Scientist: The target is a RidA family protein from Acetobacteraceae: MMPRALCPSGLSVPVGPYSHAVLAGGLIHVSGLLSLDGDGRLVGAGDAVAQARHIFGLLERILAGSGSDLRHVVKLTFFLTDLRDRFALNQVRSEIFDEWRPASTLVQVAGLIGDGTLMEIEAIATLAESPVS

The starting nanobody, numbered sequentially, is: QVQLQESGGGLVQAGGSLRLSCAAAGRTRRIKSVGWFRQAPGKEREFVGTMLRILDVIYYADSVKGRFIISRDNAKNTVYLQMNSLKPEDTAVYYCAAANHFGLKIEDYEYWGQGTQVTVSS

In silico complex, binder last:
Amino acid sequence: MMPRALCPSGLSVPVGPYSHAVLAGGLIHVSGLLSLDGDGRLVGAGDAVAQARHIFGLLERILAGSGSDLRHVVKLTFFLTDLRDRFALNQVRSEIFDEWRPASTLVQVAGLIGDGTLMEIEAIATLAESPVS
Amino acid sequence: QVQLQESGGGLVQAGGSLRLSCAAAGRTRRIKSVGWFRQAPGKEREFVGTMLRILDVIYYADSVKGRFIISRDNAKNTVYLQMNSLKPEDTAVYYCAAANHFGLKIEDYEYWGQGTQVTVSS
Repeated sequence: MMPRALCPSGLSVPVGPYSHAVLAGGLIHVSGLLSLDGDGRLVGAGDAVAQARHIFGLLERILAGSGSDLRHVVKLTFFLTDLRDRFALNQVRSEIFDEWRPASTLVQVAGLIGDGTLMEIEAIATLAESPVS
Repeated sequence: QVQLQESGGGLVQAGGSLRLSCAAAGRTRRIKSVGWFRQAPGKEREFVGTMLRILDVIYYADSVKGRFIISRDNAKNTVYLQMNSLKPEDTAVYYCAAANHFGLKIEDYEYWGQGTQVTVSS
């Protein structure tokens, strides 16, 4: 079966030649997310906690619109411009992933797209299996 | 253990507004979702809207979208349901519910309040 691009409702159109998420082989591959609003403006300038929360809100919307949720995230990759922001990031992700914790990669990078973006987060998730309703 | 208490229900004429409150007490730090559900006489309990805590993502049922607004006051551990442009079909017992998951379905909710009656007269 060919990979399928996912177009979750409530998100702005991608600003480049990519999909927000792709379903292949039972896995949802989510593009790197930045703390930007629907108009491409930075959310949480100078505030790593606010940026992390906004990004995880975007991730949740993509997964919900793709038949999944944050409980089904199996891998997170974090790209930070300053590793000191890992403490703020870890605060937020421990609140979100307090029972089940995805596999994780965290690295420093030389830069990210967009003035003032402190982190980029990409994810891989499985599809959610709903109880019989 | 989490206890939920709804308030703010009552009788209102069609077109009117009410604000419901849901106060949470107990071990609330693990609560990830606070939702509103309603049950009209003789009908199954149905989804109204939910707020995903920490993320501030809010979902609404199509039947209330644009008329109902969920908000919160974290200092009071309270979530609100502002109900505007009320219709007779909004008549129901309204329940606040909470979950330790980011839940969108009734089955995800572990803690429930006692309910508050909303009656919309024509």

Structures, and any gain, loss or preservation of binding, are computed rather than measured.

The first design replaces binder K32 in CDR1, which rests against target I96 and forms a salt bridge with D98. Would K32R be a step backward?

Colleague: Yes, predicted binding worsens, and the model cannot place the binder reliably. Arginine keeps the charge, so its bulkier tip may be the problem.

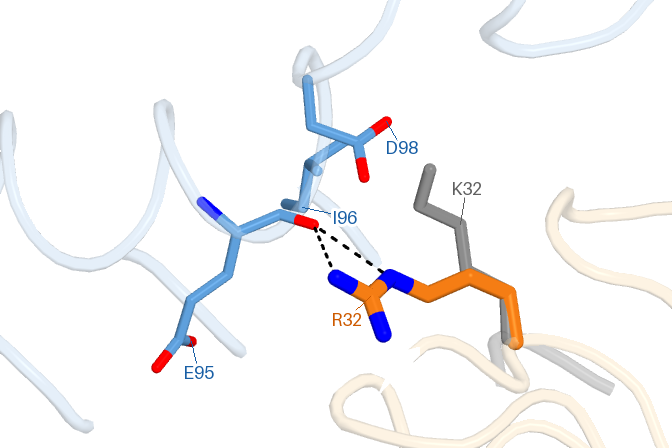
K32R near target E95, I96 and D98, with the old side chain gray, the new one orange and target residues blue. Throughout, dashed lines are the polar contacts of just the one model drawn; the discussion ignores those that don't recur across predictions.

Scientist: In CDR2, I54 contacts target R53 and E95, and V57 contacts G57 and R61. CDR3's D108 grazes target R71. With I54N, V57Q and D108E, does the binder hold on as well?

Colleague: No, far less well by prediction, with no dependable pose. Turning two hydrophobic contacts polar could explain it, though the replacements cannot be separated.

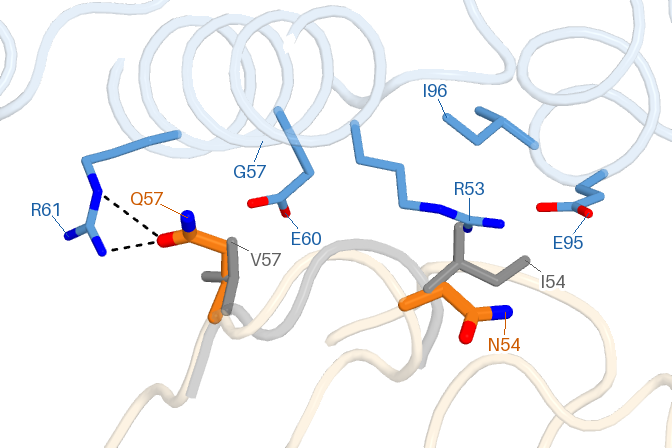
V57Q and I54N with target R53, G57, R61 and E95.

Scientist: Binder D56 has no stable contact, while H101 in CDR3 lies against target R71. What is the consequence of D56N with H101Y?

Colleague: Enhanced predicted binding, so this becomes the baseline. Y101 touches target D69 and R71, hydrogen-bonding to D69 and the R71 backbone. N56 stays unengaged. Tyrosine's longer reach plausibly helps, although it is not tested alone.

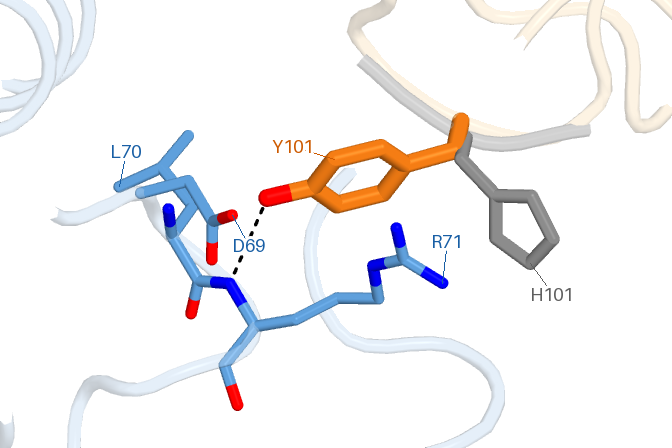
H101Y with target D69, L70 and R71.

Scientist: Binder L52 touches target E60, L55 nestles among F56, G57, E60 and I96, and L104 skims E60 and A64. Verdict on L52N, L55E and L104N?

Colleague: Strongly detrimental in the prediction, with placement uncertain. One suspect is glutamate at 55, which would bring charge into a largely hydrophobic patch beside the target's acidic E60.

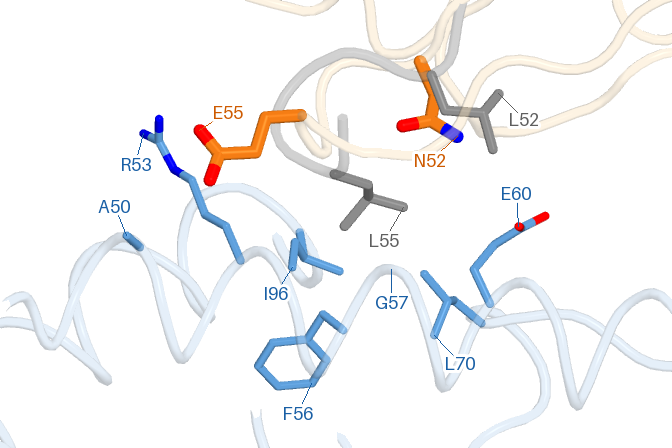
L55E and L52N, overlaid on the earlier pose, with target F56, G57, E60 and I96.

Scientist: Binder R30 forms salt bridges with target D98 and E99. L52 and Y59 both touch target E60, Y59 also through a hydrogen bond. Does combining R30G, L52I and Y59F give a poorer binder than the baseline?

Colleague: Yes, a much poorer one computationally, without a trustworthy pose. Glycine cannot form salt bridges and phenylalanine lacks the hydrogen-bonding hydroxyl, so either loss might matter.

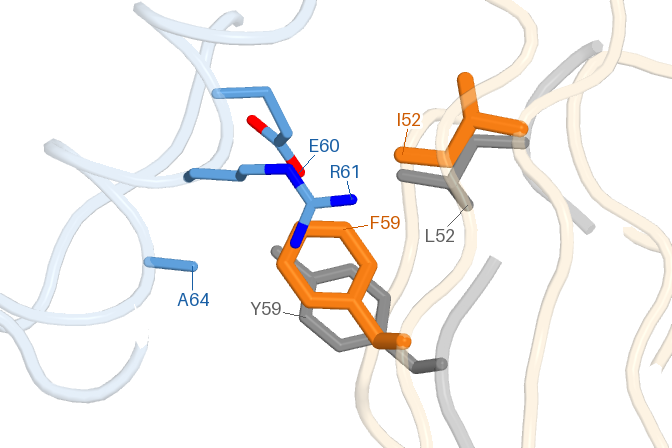
Y59F and L52I with target E60, R61 and A64.

Scientist: Take R30 again, paired with target D98 and E99, plus binder I58, which brushes target R61, and G103, which has no regular partner. Would R30K, I58Y and G103T set us back?

Colleague: No, they are a predicted step forward and carry into the baseline. K30 only grazes target D98, Y58 grazes R61, and T103 grazes R71. These contacts do not explain the gain, but R30's salt bridges appear dispensable.

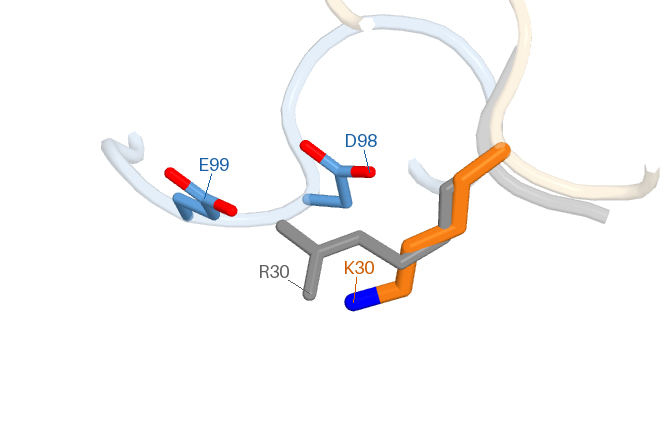
R30K with target D98 and E99.

Scientist: Binder Y58 has just that light touch on target R61, and A99 makes no lasting contact. Is the hold preserved with Y58L and A99S?

Colleague: No, the computed hold is far weaker and the pose unresolved. So little direct contact is at stake that altered loop shape is only a guess.

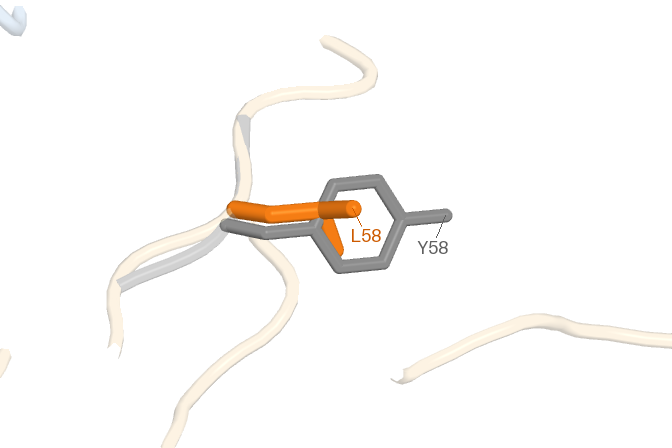
Y58L, with no target residue close enough to draw.

Scientist: Binder L52 leans on target E60, while E107 has no consistent contact. Summarise the effect of L52N with E107M.

Colleague: Greatly reduced predicted binding, with no clear docking position. Every design replacing L52 fares badly, suggesting that leucine's shape matters, but each includes other replacements.

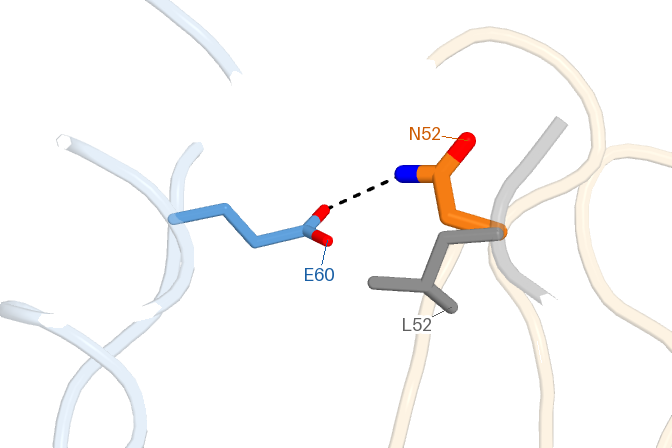
L52N with target E60.

Scientist: Binder V57 sits against target G57 and R61, and Y101 currently just lies against R71. Verdict on V57H with Y101H?

Colleague: Very detrimental, the model says, and it settles on no reliable pose. Histidine may crowd the target helix at G57, while the reversion at 101 undoes part of an earlier favorable pair.

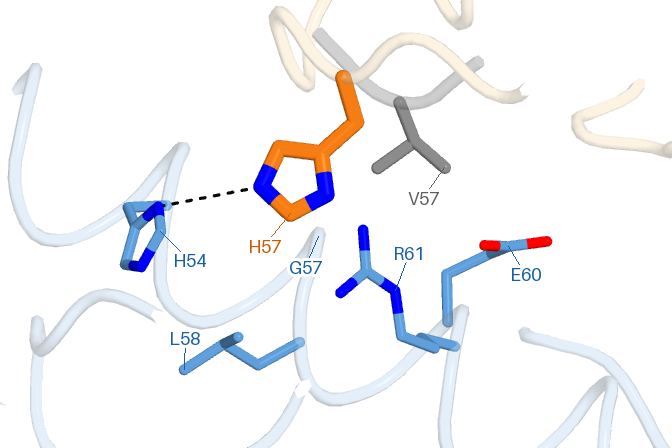
V57H with target G57, E60 and R61.

Scientist: Binder I54 contacts target R53 and E95. Is I54A alone a poorer binder than the baseline?

Colleague: Yes, it is predicted to be poorer. A54 still touches target E95, and its backbone hydrogen-bonds to R53. That apparently cannot make up for isoleucine's larger nonpolar surface.

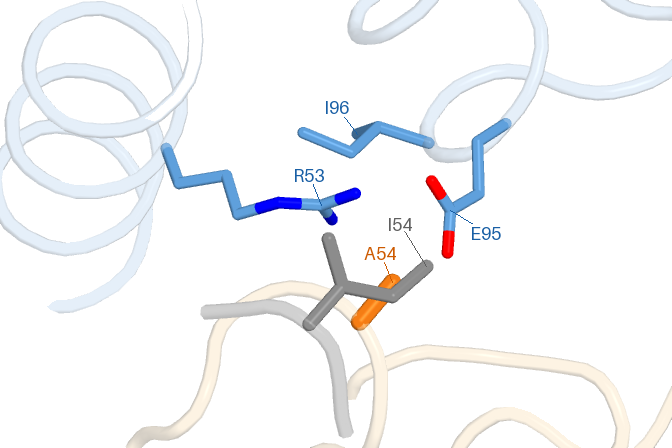
I54A with target R53, E95 and I96.

Scientist: Neither N100 nor E110 in the binder's CDR3 engages the target steadily. Would N100R with E110G be a step backward?

Colleague: No, a step forward in modelled binding, and the baseline takes both. R100 forms a salt bridge with target E99, and binder I54 gains contact with I96. G110 remains unengaged. The charge pair is a likely contributor, though removing a glutamate could also help near this acidic loop.

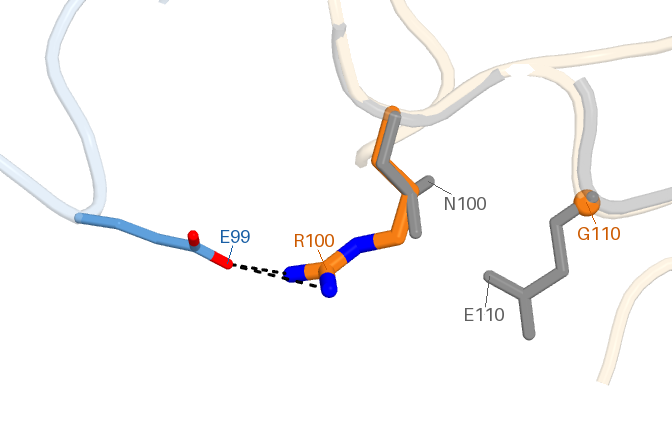
N100R and E110G with target E99.

Scientist: Binder F102 lies against target L70 and I96. Does F102L hold on as well?

Colleague: No, it is expected to hold far less well. L102 keeps I96 but loses L70. Binder K32 also leaves I96, gaining a hydrogen bond to the target's E95 backbone. The aromatic ring seems necessary to span both hydrophobic residues.

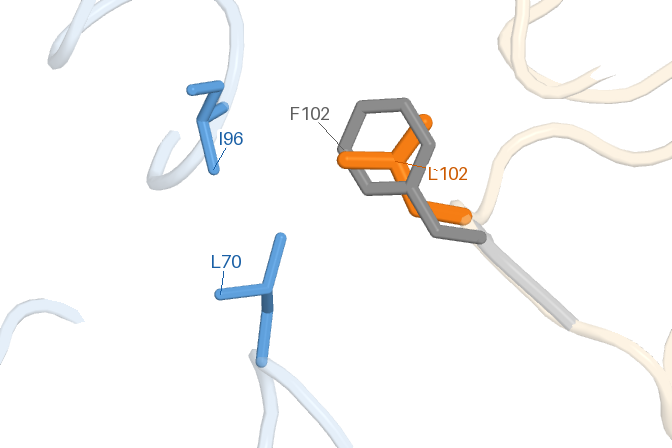
F102L with target L70 and I96.

Scientist: Back to binder L55, tucked among target F56, G57, E60 and I96. What does L55R do to binding?

Colleague: It sharply reduces predicted binding and leaves the pose in doubt. Despite the nearby target E60, this spot seems to need a compact hydrophobe, which also fits the earlier design containing L55E.

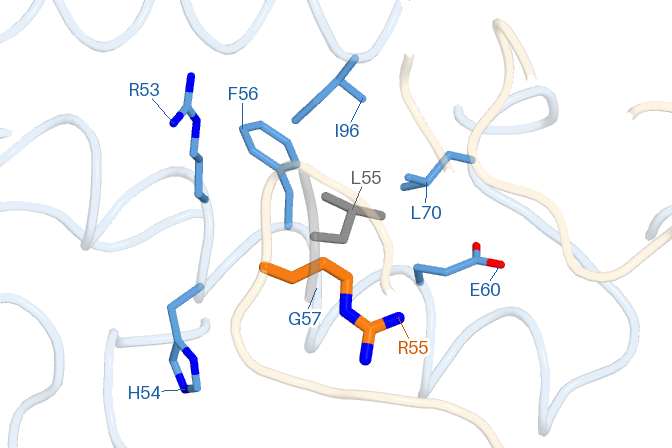
L55R with target F56, G57, E60 and I96.

Scientist: Binder Y59 touches and hydrogen-bonds to target E60, and Y101 rests on R71. Verdict on Y59W with Y101S?

Colleague: Heavily detrimental, as computed. W59 keeps the hydrogen bond and adds target R61 and A64, while binder Y58 gains a backbone hydrogen bond to R61. S101 still touches R71, but binder K32 loses I96. Perhaps serine covers too little surface, or tryptophan shifts the binder. Added contacts alone guarantee nothing.

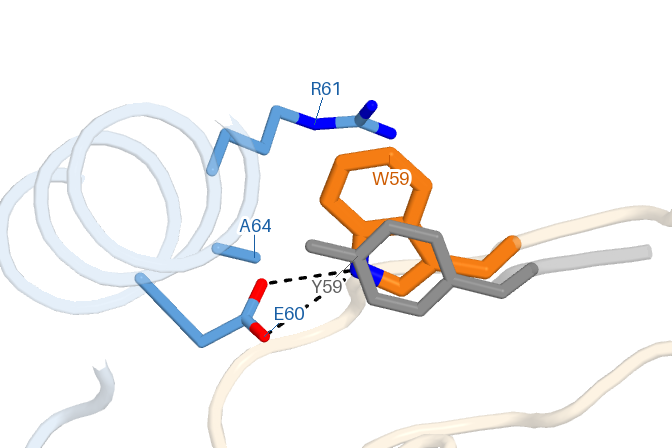
Y59W with target E60, R61 and A64.

Scientist: Binder R100 pairs with target E99. D108 now forms a salt bridge with target R71, and K105 sits near that same positive charge. Do R100K, K105I and D108W make a poorer binder?

Colleague: Yes, far poorer by prediction. K100 has no stable partner, I105 contacts target P131, and W108 merely brushes R71 and P131. Binder K32 again loses I96. Losing both salt bridges probably outweighs any relief from repulsion.

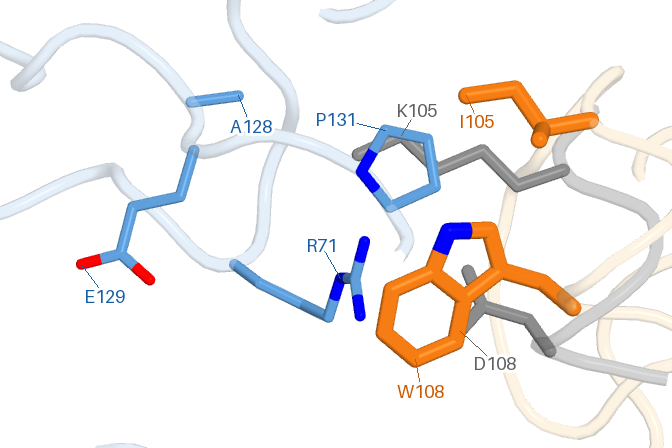
D108W and K105I with target R71 and P131.

Scientist: Binder L104 has no persistent target contact in the baseline. Would L104Q be a step backward?

Colleague: No, predicted binding improves, making this the baseline. Q104 only skims target A64, which hardly explains the gain. Glutamine may suit this peripheral spot better than an unburied leucine.

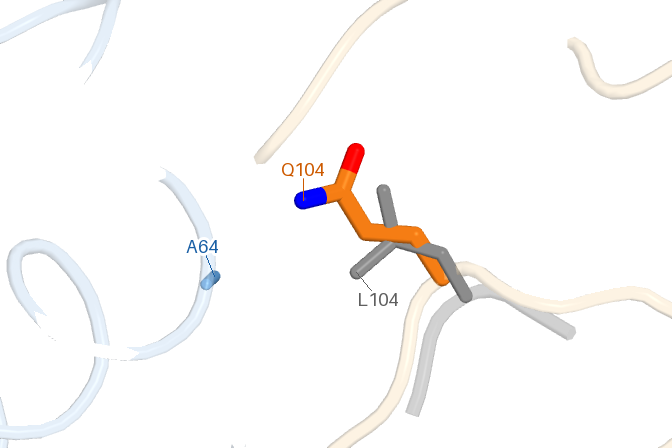
L104Q with target A64.

Scientist: Binder V57 contacts target G57 and R61, while T103 brushes R71. With V57Y and T103E, is the hold as good?

Colleague: No, the predicted hold is much weaker, and no convincing pose emerges. Glutamine, histidine and tyrosine at 57 all appear in poorer designs, hinting at limited room, although none is tested alone.

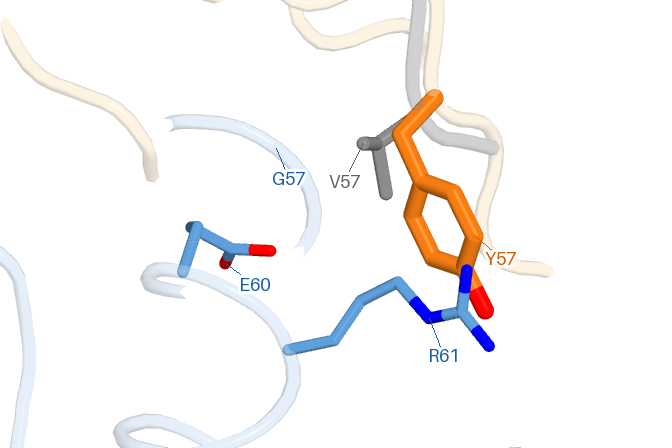
V57Y with target G57, E60 and R61.

Scientist: Which design is best overall?

Colleague: The baseline carrying R30K, D56N, I58Y, N100R, H101Y, G103T, L104Q and E110G. Its predicted binding is far better than the start's, and its interface is modelled with confidence: QVQLQESGGGLVQAGGSLRLSCAAAGRTRKIKSVGWFRQAPGKEREFVGTMLRILNVYYYADSVKGRFIISRDNAKNTVYLQMNSLKPEDTAVYYCAAARYFTQKIEDYGYWGQGTQVTVSS

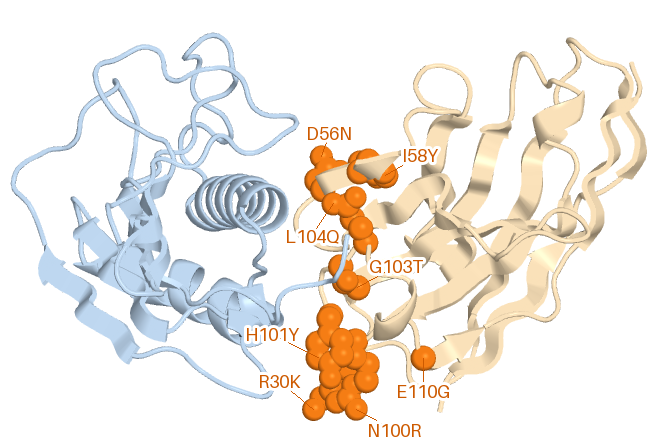
The final complex, with the target pale blue, the binder pale orange and side chains differing from the start as orange spheres.

Scientist: What does this target want from a binder?

Colleague: The predictions favor hydrophobic side chains against its helices: binder L55 at target F56, G57 and I96, F102 spanning L70 and I96, and I54 against E95 and I96. Single replacements support each, as they support lysine at 32, beside target I96 and D98.

With evidence only from combined replacements, they also favor a small V57 against target G57, L52 and a hydrogen-bonding Y59 at E60, and Y101 against R71. Complementary charges complete the site, with binder R100 meeting target E99 and D108 meeting R71. At the edge, glutamine is preferred to leucine at 104.

The predictions argue against charge at 55, smaller side chains at 54 or 102, arginine at 32 and, more tentatively, extra bulk at 57 or giving up the CDR3 salt bridges.